# Side-chain swaps in a nanobody against phosphoribosyl-ATP pyrophosphatase

The nanobody covers a largely helical surface on phosphoribosyl-ATP pyrophosphatase from *Cutibacterium acnes*. The site combines the N-terminal helix, where acidic and nonpolar side chains mingle, with a loop and helix near the C-terminus. All structures and rankings here are computed predictions, and none comes from an experiment.

Target sequence: MSKTFEELFAELAIKSQTRPAGSGTVEELDRGVHAIGKKIVEEASEVWMAAEHEGNERLAEEICQEIYHLQVMMIKQGLSLDDVYKHL

Starting nanobody: QVQLVESGGGPVEAGGSLRLSCAASGRTSDILAIAWFRQAPGKEREFLSVLLWSSDSTSIADSVKGRFTMSRDPAKITVYLQMNGLKPEDTAVYYCAAFTRSLLYIPRFTLDDLDWGQGTQVTVSS

Predicted starting complex, target first:
Amino acid sequence: MSKTFEELFAELAIKSQTRPAGSGTVEELDRGVHAIGKKIVEEASEVWMAAEHEGNERLAEEICQEIYHLQVMMIKQGLSLDDVYKHL
Amino acid sequence: QVQLVESGGGPVEAGGSLRLSCAASGRTSDILAIAWFRQAPGKEREFLSVLLWSSDSTSIADSVKGRFTMSRDPAKITVYLQMNGLKPEDTAVYYCAAFTRSLLYIPRFTLDDLDWGQGTQVTVSS
């Protein structure tokens, strides 16, 4: 089953609290804002390069990765969905 | 709010098995996940397992992997924790807690924001 943006955010929020061993999300959260920010910037460039050179299947994968790291930042900084959505 | 009631605890001999139940009521359509925790005397609350409602996927803590499994009854808003090979160190109060849609809208969401059950005692004798 595919996940929605809200379902992914909920899963990451749950994971932040249950802290399963070996979780890349927990490791990234523990590394902090600087490390998460570097992932966001890296993934933004991958989205761009995929759009320019790699086709839409790859682009969609990279966009999903970008969404993931943006949601990790939201959880790290304590933002709710509403904190973000109110600016749309 | 979701109300949770645990049951199925009690005394059990080492090596034995128990199945805990967690029955949910109230705004059950808001449930995103139900999790099991336990708290032994003098220790912090320990995460055991979580079941995600939409996918039925479960995650089990390494400390109990292979001995504990989590499932749900698709006909009821009830989850179970099957505990096999019980040891004296499994003695604790066992809690279920619900992650609800409210988590999407609570800044700085933490475990304190969950809907917690009252707990059920499990006592494993040697």

Residues are numbered sequentially along each chain, not by an antibody scheme. Each variant is built on and compared with the current lead, initially the starting nanobody.

## 1. Ser54Gly

Binder Ser54, in CDR2, only grazes target Glu7. Replacing it with glycine gives a variant that ranks better and becomes the current lead. The backbone at 54 now hydrogen-bonds to Glu7, while binder Leu52 and Ser55 reach target Lys3 and binder Leu32 meets target Glu6. Closer seating of CDR2 probably outweighs the contacts that binder Leu104 loses with target Phe9 and Ala10.

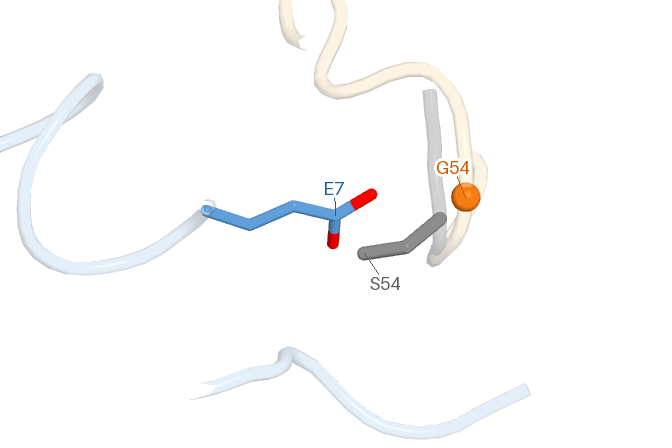
Ser54Gly near target Glu7, with the old binder overlaid on the new pose, the old side chain in gray, the new residue in orange and the target in blue. Each close-up shows one of several predicted models, with close polar atoms joined by dashes; the text follows the consensus of the predictions, so the two can differ.

## 2. Phe109Ile

In CDR3, binder Phe109 rests against target Ala13, Ile14 and Gln17, and its backbone hydrogen-bonds to Gln17. The isoleucine variant ranks about the same and is not kept. Ile109 merely brushes target Phe9, Ala13 and Gln17 and lacks the hydrogen bond, so the ring's contacts seem dispensable.

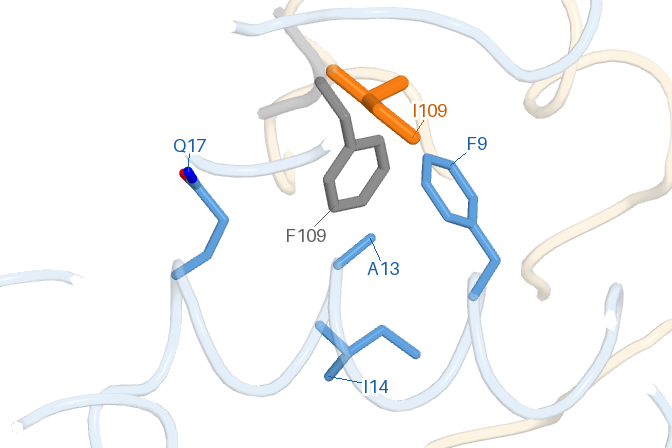
Phe109Ile beside target Phe9, Ala13, Ile14 and Gln17.

## 3. Leu111His

Binder Leu111, also in CDR3, lies against target Gln17 and Thr18. With histidine here, the design ranks far worse. His111 hydrogen-bonds to Gln17 but leaves Thr18, as does the binder's framework Phe37, and the nanobody settles differently. The new polar bond apparently cannot replace leucine's fit.

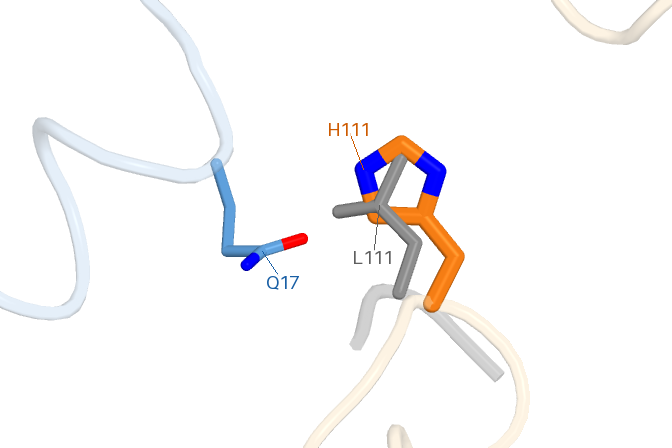
Leu111His and target Gln17, with the old binder overlaid on the new pose.

## 4. Leu52Asn

Binder Leu52, in CDR2, contacts target Lys3 and Glu11. Asparagine ranks worse. It finds no lasting partner, and the bond from binder Gly54 to target Glu7 disappears. Leucine likely steadies the loop by lying along the nonpolar stems of these charged target residues, which a short amide does poorly.

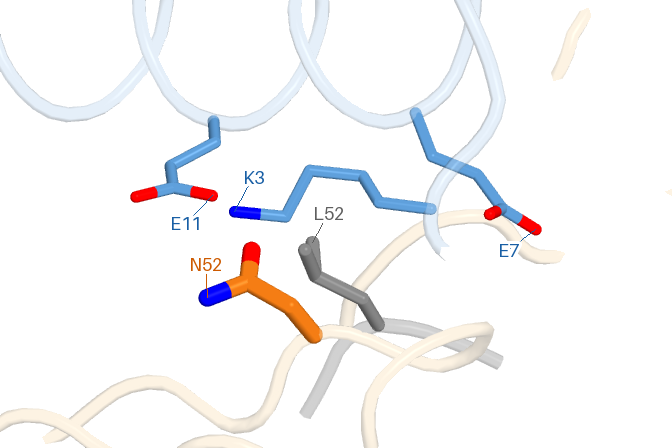
Leu52Asn with target Lys3, Glu7 and Glu11.

## 5. Leu32Phe

This swap enlarges binder Leu32, a CDR1 residue touching target Glu6 and Ala10. The result ranks worse. Phe32 keeps Ala10 and trades Glu6 for Ile14, while CDR2 loses its Leu52 contact with target Lys3 and its Gly54 bond to target Glu7. The ring may gain nonpolar packing at the cost of unseating the neighboring loop.

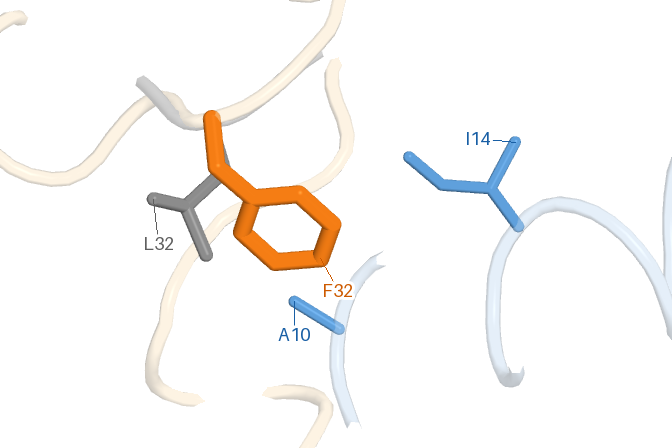
Leu32Phe near target Ala10 and Ile14, with the old binder overlaid on the new pose.

## 6. Pro107Phe

Binder Pro107, in CDR3, skims target Gly78, Ser80 and Asp83. Phenylalanine leaves the ranking essentially unchanged, and proline stays. The ring settles against Gly78, which suggests room for bulk but little reward for it.

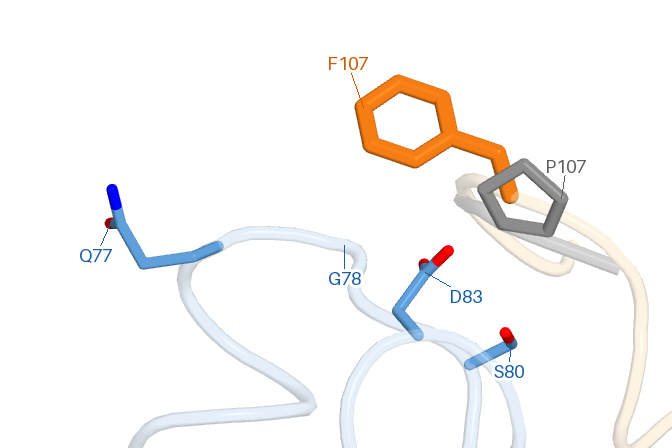
Pro107Phe with target Gln77, Gly78, Ser80 and Asp83.

## 7. Val50Leu

Binder Val50, in CDR2, makes only glancing contact with target Ile14. The leucine variant ranks better and takes over as the current lead. Leu50 reaches target Glu11, although binder Leu32 and Phe99 lose target Ala10 and Ala13, respectively. The longer side chain plausibly fills space beside the glutamate's carbon stem.

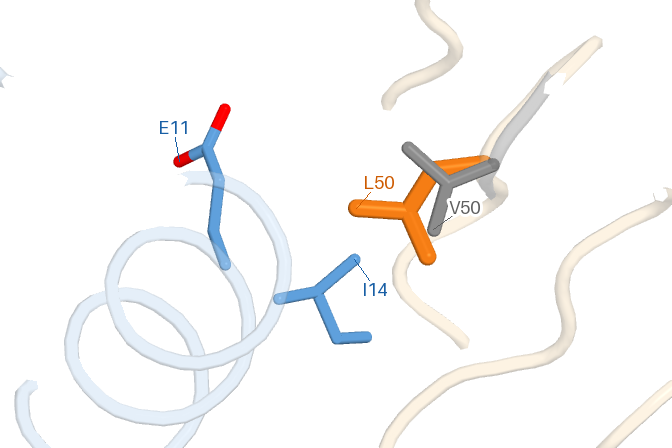
Val50Leu beside target Glu11 and Ile14.

## 8. Arg108Lys

Binder Arg108, in CDR3, sits against target Gly78 and shares a backbone-to-backbone hydrogen bond with it. Lysine ranks level with the current lead and is not adopted. Both interactions survive, as expected for a main-chain bond and a similarly long, basic side chain.

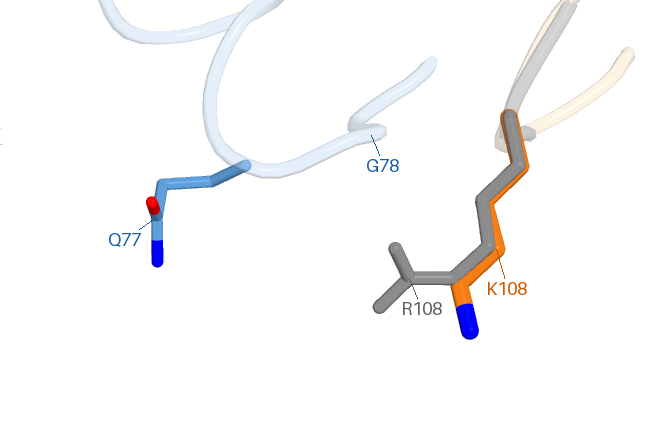
Arg108Lys near target Gln77 and Gly78.

## 9. Ile106Trp

Binder Ile106, in CDR3, has only a faint contact with target Ser80. Tryptophan in its place ranks worse. It touches Ser80 just as lightly, so the contacts do not explain the decline.

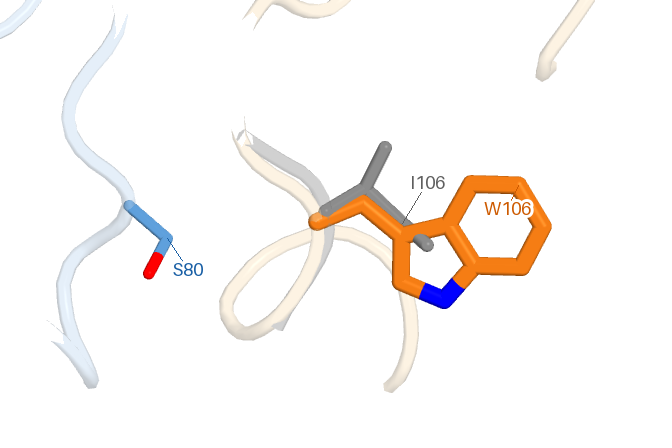
Ile106Trp beside target Ser80.

## 10. Gly54Arg and Leu104Tyr

Binder Gly54 hydrogen-bonds to target Glu7 through its backbone. Binder Leu104, in CDR3, contacts target Glu6 and Leu81 and forms a main-chain bond with Leu81. Together, the swaps rank better, and both enter the current lead.

Arg54 keeps the Glu7 bond, which therefore does not require glycine, and leans on target Thr4. Tyr104 retains leucine's contacts and adds backbone bonds to target Ser80 and Asp82. Binder Trp53 also gains a backbone bond to Glu7, while binder Arg101 loses a salt bridge with Glu6. Richer backbone bonding may explain the gain, but neither swap can be credited alone.

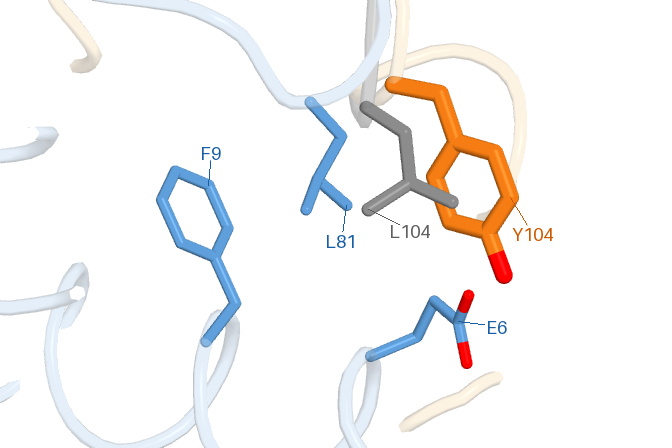
The Leu104Tyr swap with target Glu6, Phe9 and Leu81.

## 11. Leu50Ile and Leu52Phe

Binder Leu50 touches target Glu11, and binder Leu52 now spans target Lys3, Glu7 and Glu11. This double variant ranks worse. Ile50 leaves Glu11 and just brushes target Ile14, much as valine did. Phe52 keeps leucine's partners, but the Trp53 bond to Glu7 and the Ser55 contact with Lys3 vanish. Either changed shape could be disturbing CDR2.

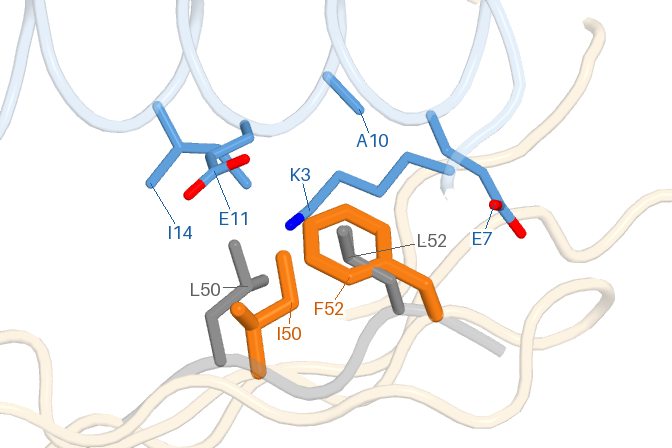
Leu50Ile and Leu52Phe with target Lys3, Glu7, Ala10, Glu11 and Ile14.

## 12. Leu111Phe

Binder Leu111, against target Gln17 and Thr18, is exchanged for a larger hydrophobic residue. The variant ranks far worse. Phe111 retains both partners and bonds to Gln17 through its backbone, but the nanobody reorients, separating binder Phe37, Leu50 and Leu52 from target Thr18, Glu11 and Lys3, respectively. Nonpolar character alone seems insufficient here.

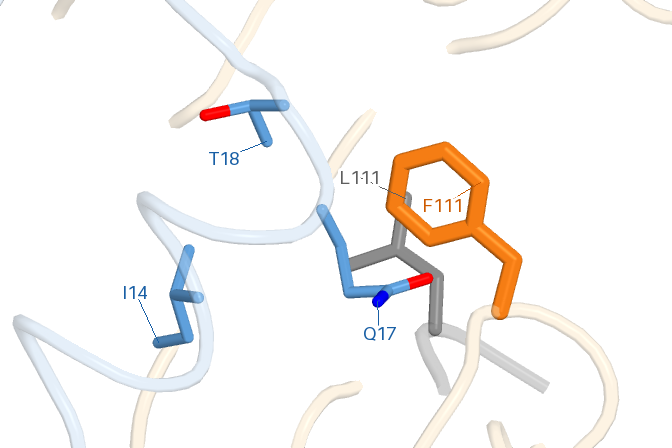
Leu111Phe with target Ile14, Gln17 and Thr18.

## 13. Leu111Pro

Proline next replaces the same leucine beside target Gln17 and Thr18. This design also ranks far worse than the current lead. Pro111 touches only Gln17, and binder Phe37 again loses Thr18. All the replacements at 111 share that loss, suggesting that leucine's shape helps seat the framework against the helix.

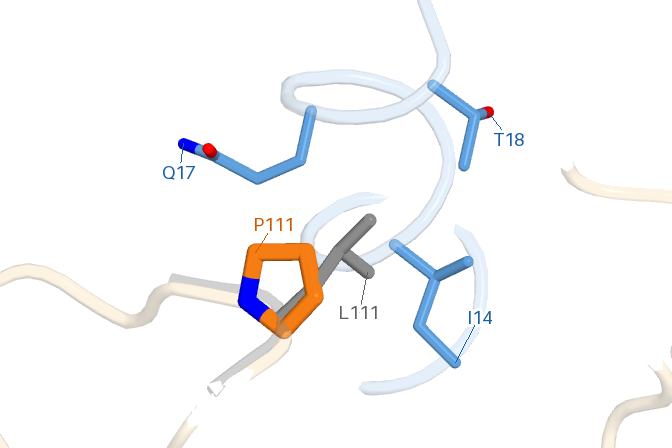
Leu111Pro with target Ile14, Gln17 and Thr18.

## 14. Ser55Asp

Binder Ser55, in CDR2, nestles against target Met1, Ser2 and Lys3 and hydrogen-bonds to Glu7 through both backbone and side chain. Aspartate ranks far worse. It holds no persistent contact, and binder Trp53 and Arg54 also lose their Glu7 bonds. Replacing a hydroxyl donor with a carboxylate probably repels the glutamate and loosens the whole loop.

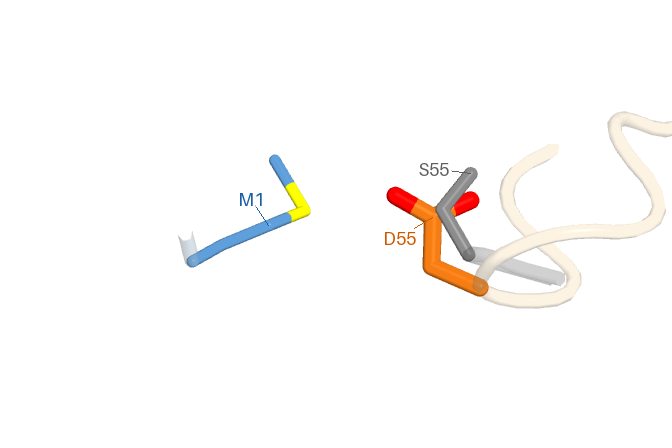
Ser55Asp and target Met1, with the old binder overlaid on the new pose.

## 15. Thr110Ala

Binder Thr110, in CDR3, rests on target Gln17. Trimming it to alanine makes no appreciable difference to the ranking, and threonine is retained. Ala110 only skims Gln17, implying that this contact contributes little.

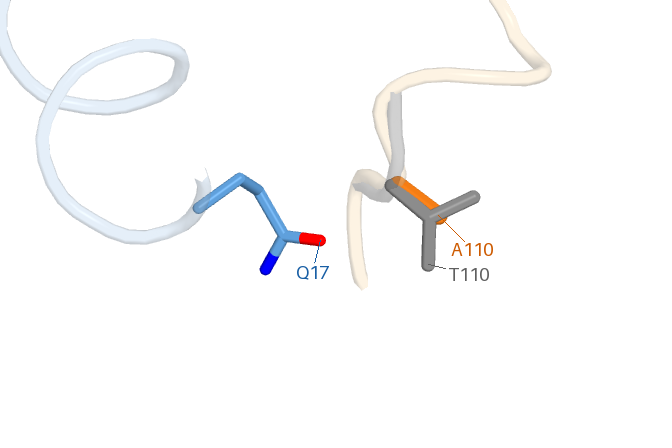
Thr110Ala beside target Gln17.

## 16. Leu52Arg

This swap puts a positive charge at binder Leu52, which lies across target Lys3, Glu7 and Glu11. The arginine variant ranks far worse. Arg52 hardly reaches Glu11, and the nanobody moves. Binder Arg54 gains a salt bridge with Glu7, but Trp53 loses its bond there and Leu50 leaves Glu11. As with asparagine, the likely cost is the loss of leucine's compact nonpolar packing.

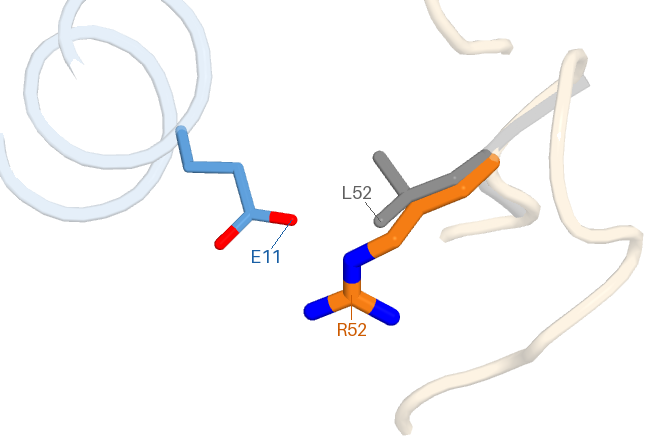
Leu52Arg and target Glu11, with the old binder overlaid on the new pose.

## What this target wants from a binder

The best design overall is variant 10, which differs from the start by Val50Leu, Ser54Arg (by way of glycine) and Leu104Tyr. It ranks far better than the starting nanobody, and its interface is predicted with confidence.

Final nanobody: QVQLVESGGGPVEAGGSLRLSCAASGRTSDILAIAWFRQAPGKEREFLSLLLWRSDSTSIADSVKGRFTMSRDPAKITVYLQMNGLKPEDTAVYYCAAFTRSLYYIPRFTLDDLDWGQGTQVTVSS

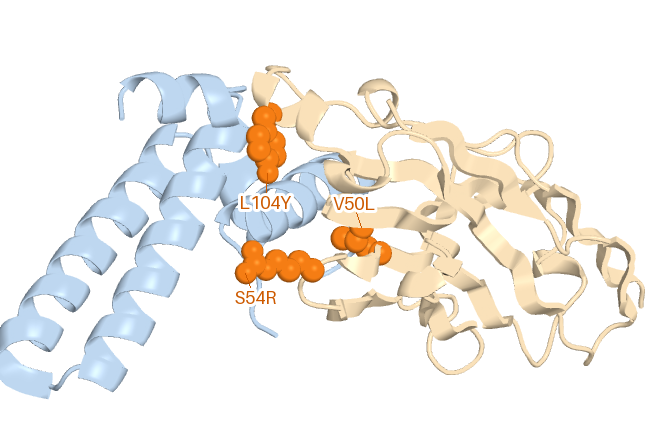
The final complex, with the target in pale blue, the binder in pale orange and side chains that differ from the start as orange spheres.

The predictions favor a CDR2 seated closely on the start of the target's first helix. Target Glu7 takes backbone hydrogen bonds from binder residues 53 to 55, helped by the small hydroxyl side chain of Ser55. Leucines at binder positions 50 and 52 suit the stems of target Glu11 and its charged neighbors.

Farther along the helix, binder Leu111 is preferred against target Gln17 and Thr18, with framework Phe37 and Phe47 also on Thr18. Binder Tyr104, favored so far only together with Arg54, pairs through its backbone with target Ser80 to Asp82. Binder positions 107 to 110 tolerate the swaps tried without benefiting from them.

The predictions disfavor an acid at binder position 55, asparagine or arginine at 52, Ile50 combined with Phe52, large aromatics at 32 or 106, and histidine, phenylalanine or proline at 111. Although this surface is acidic, the modelled interface appears to depend more on well-fitted aliphatic side chains and backbone hydrogen bonds than on salt bridges.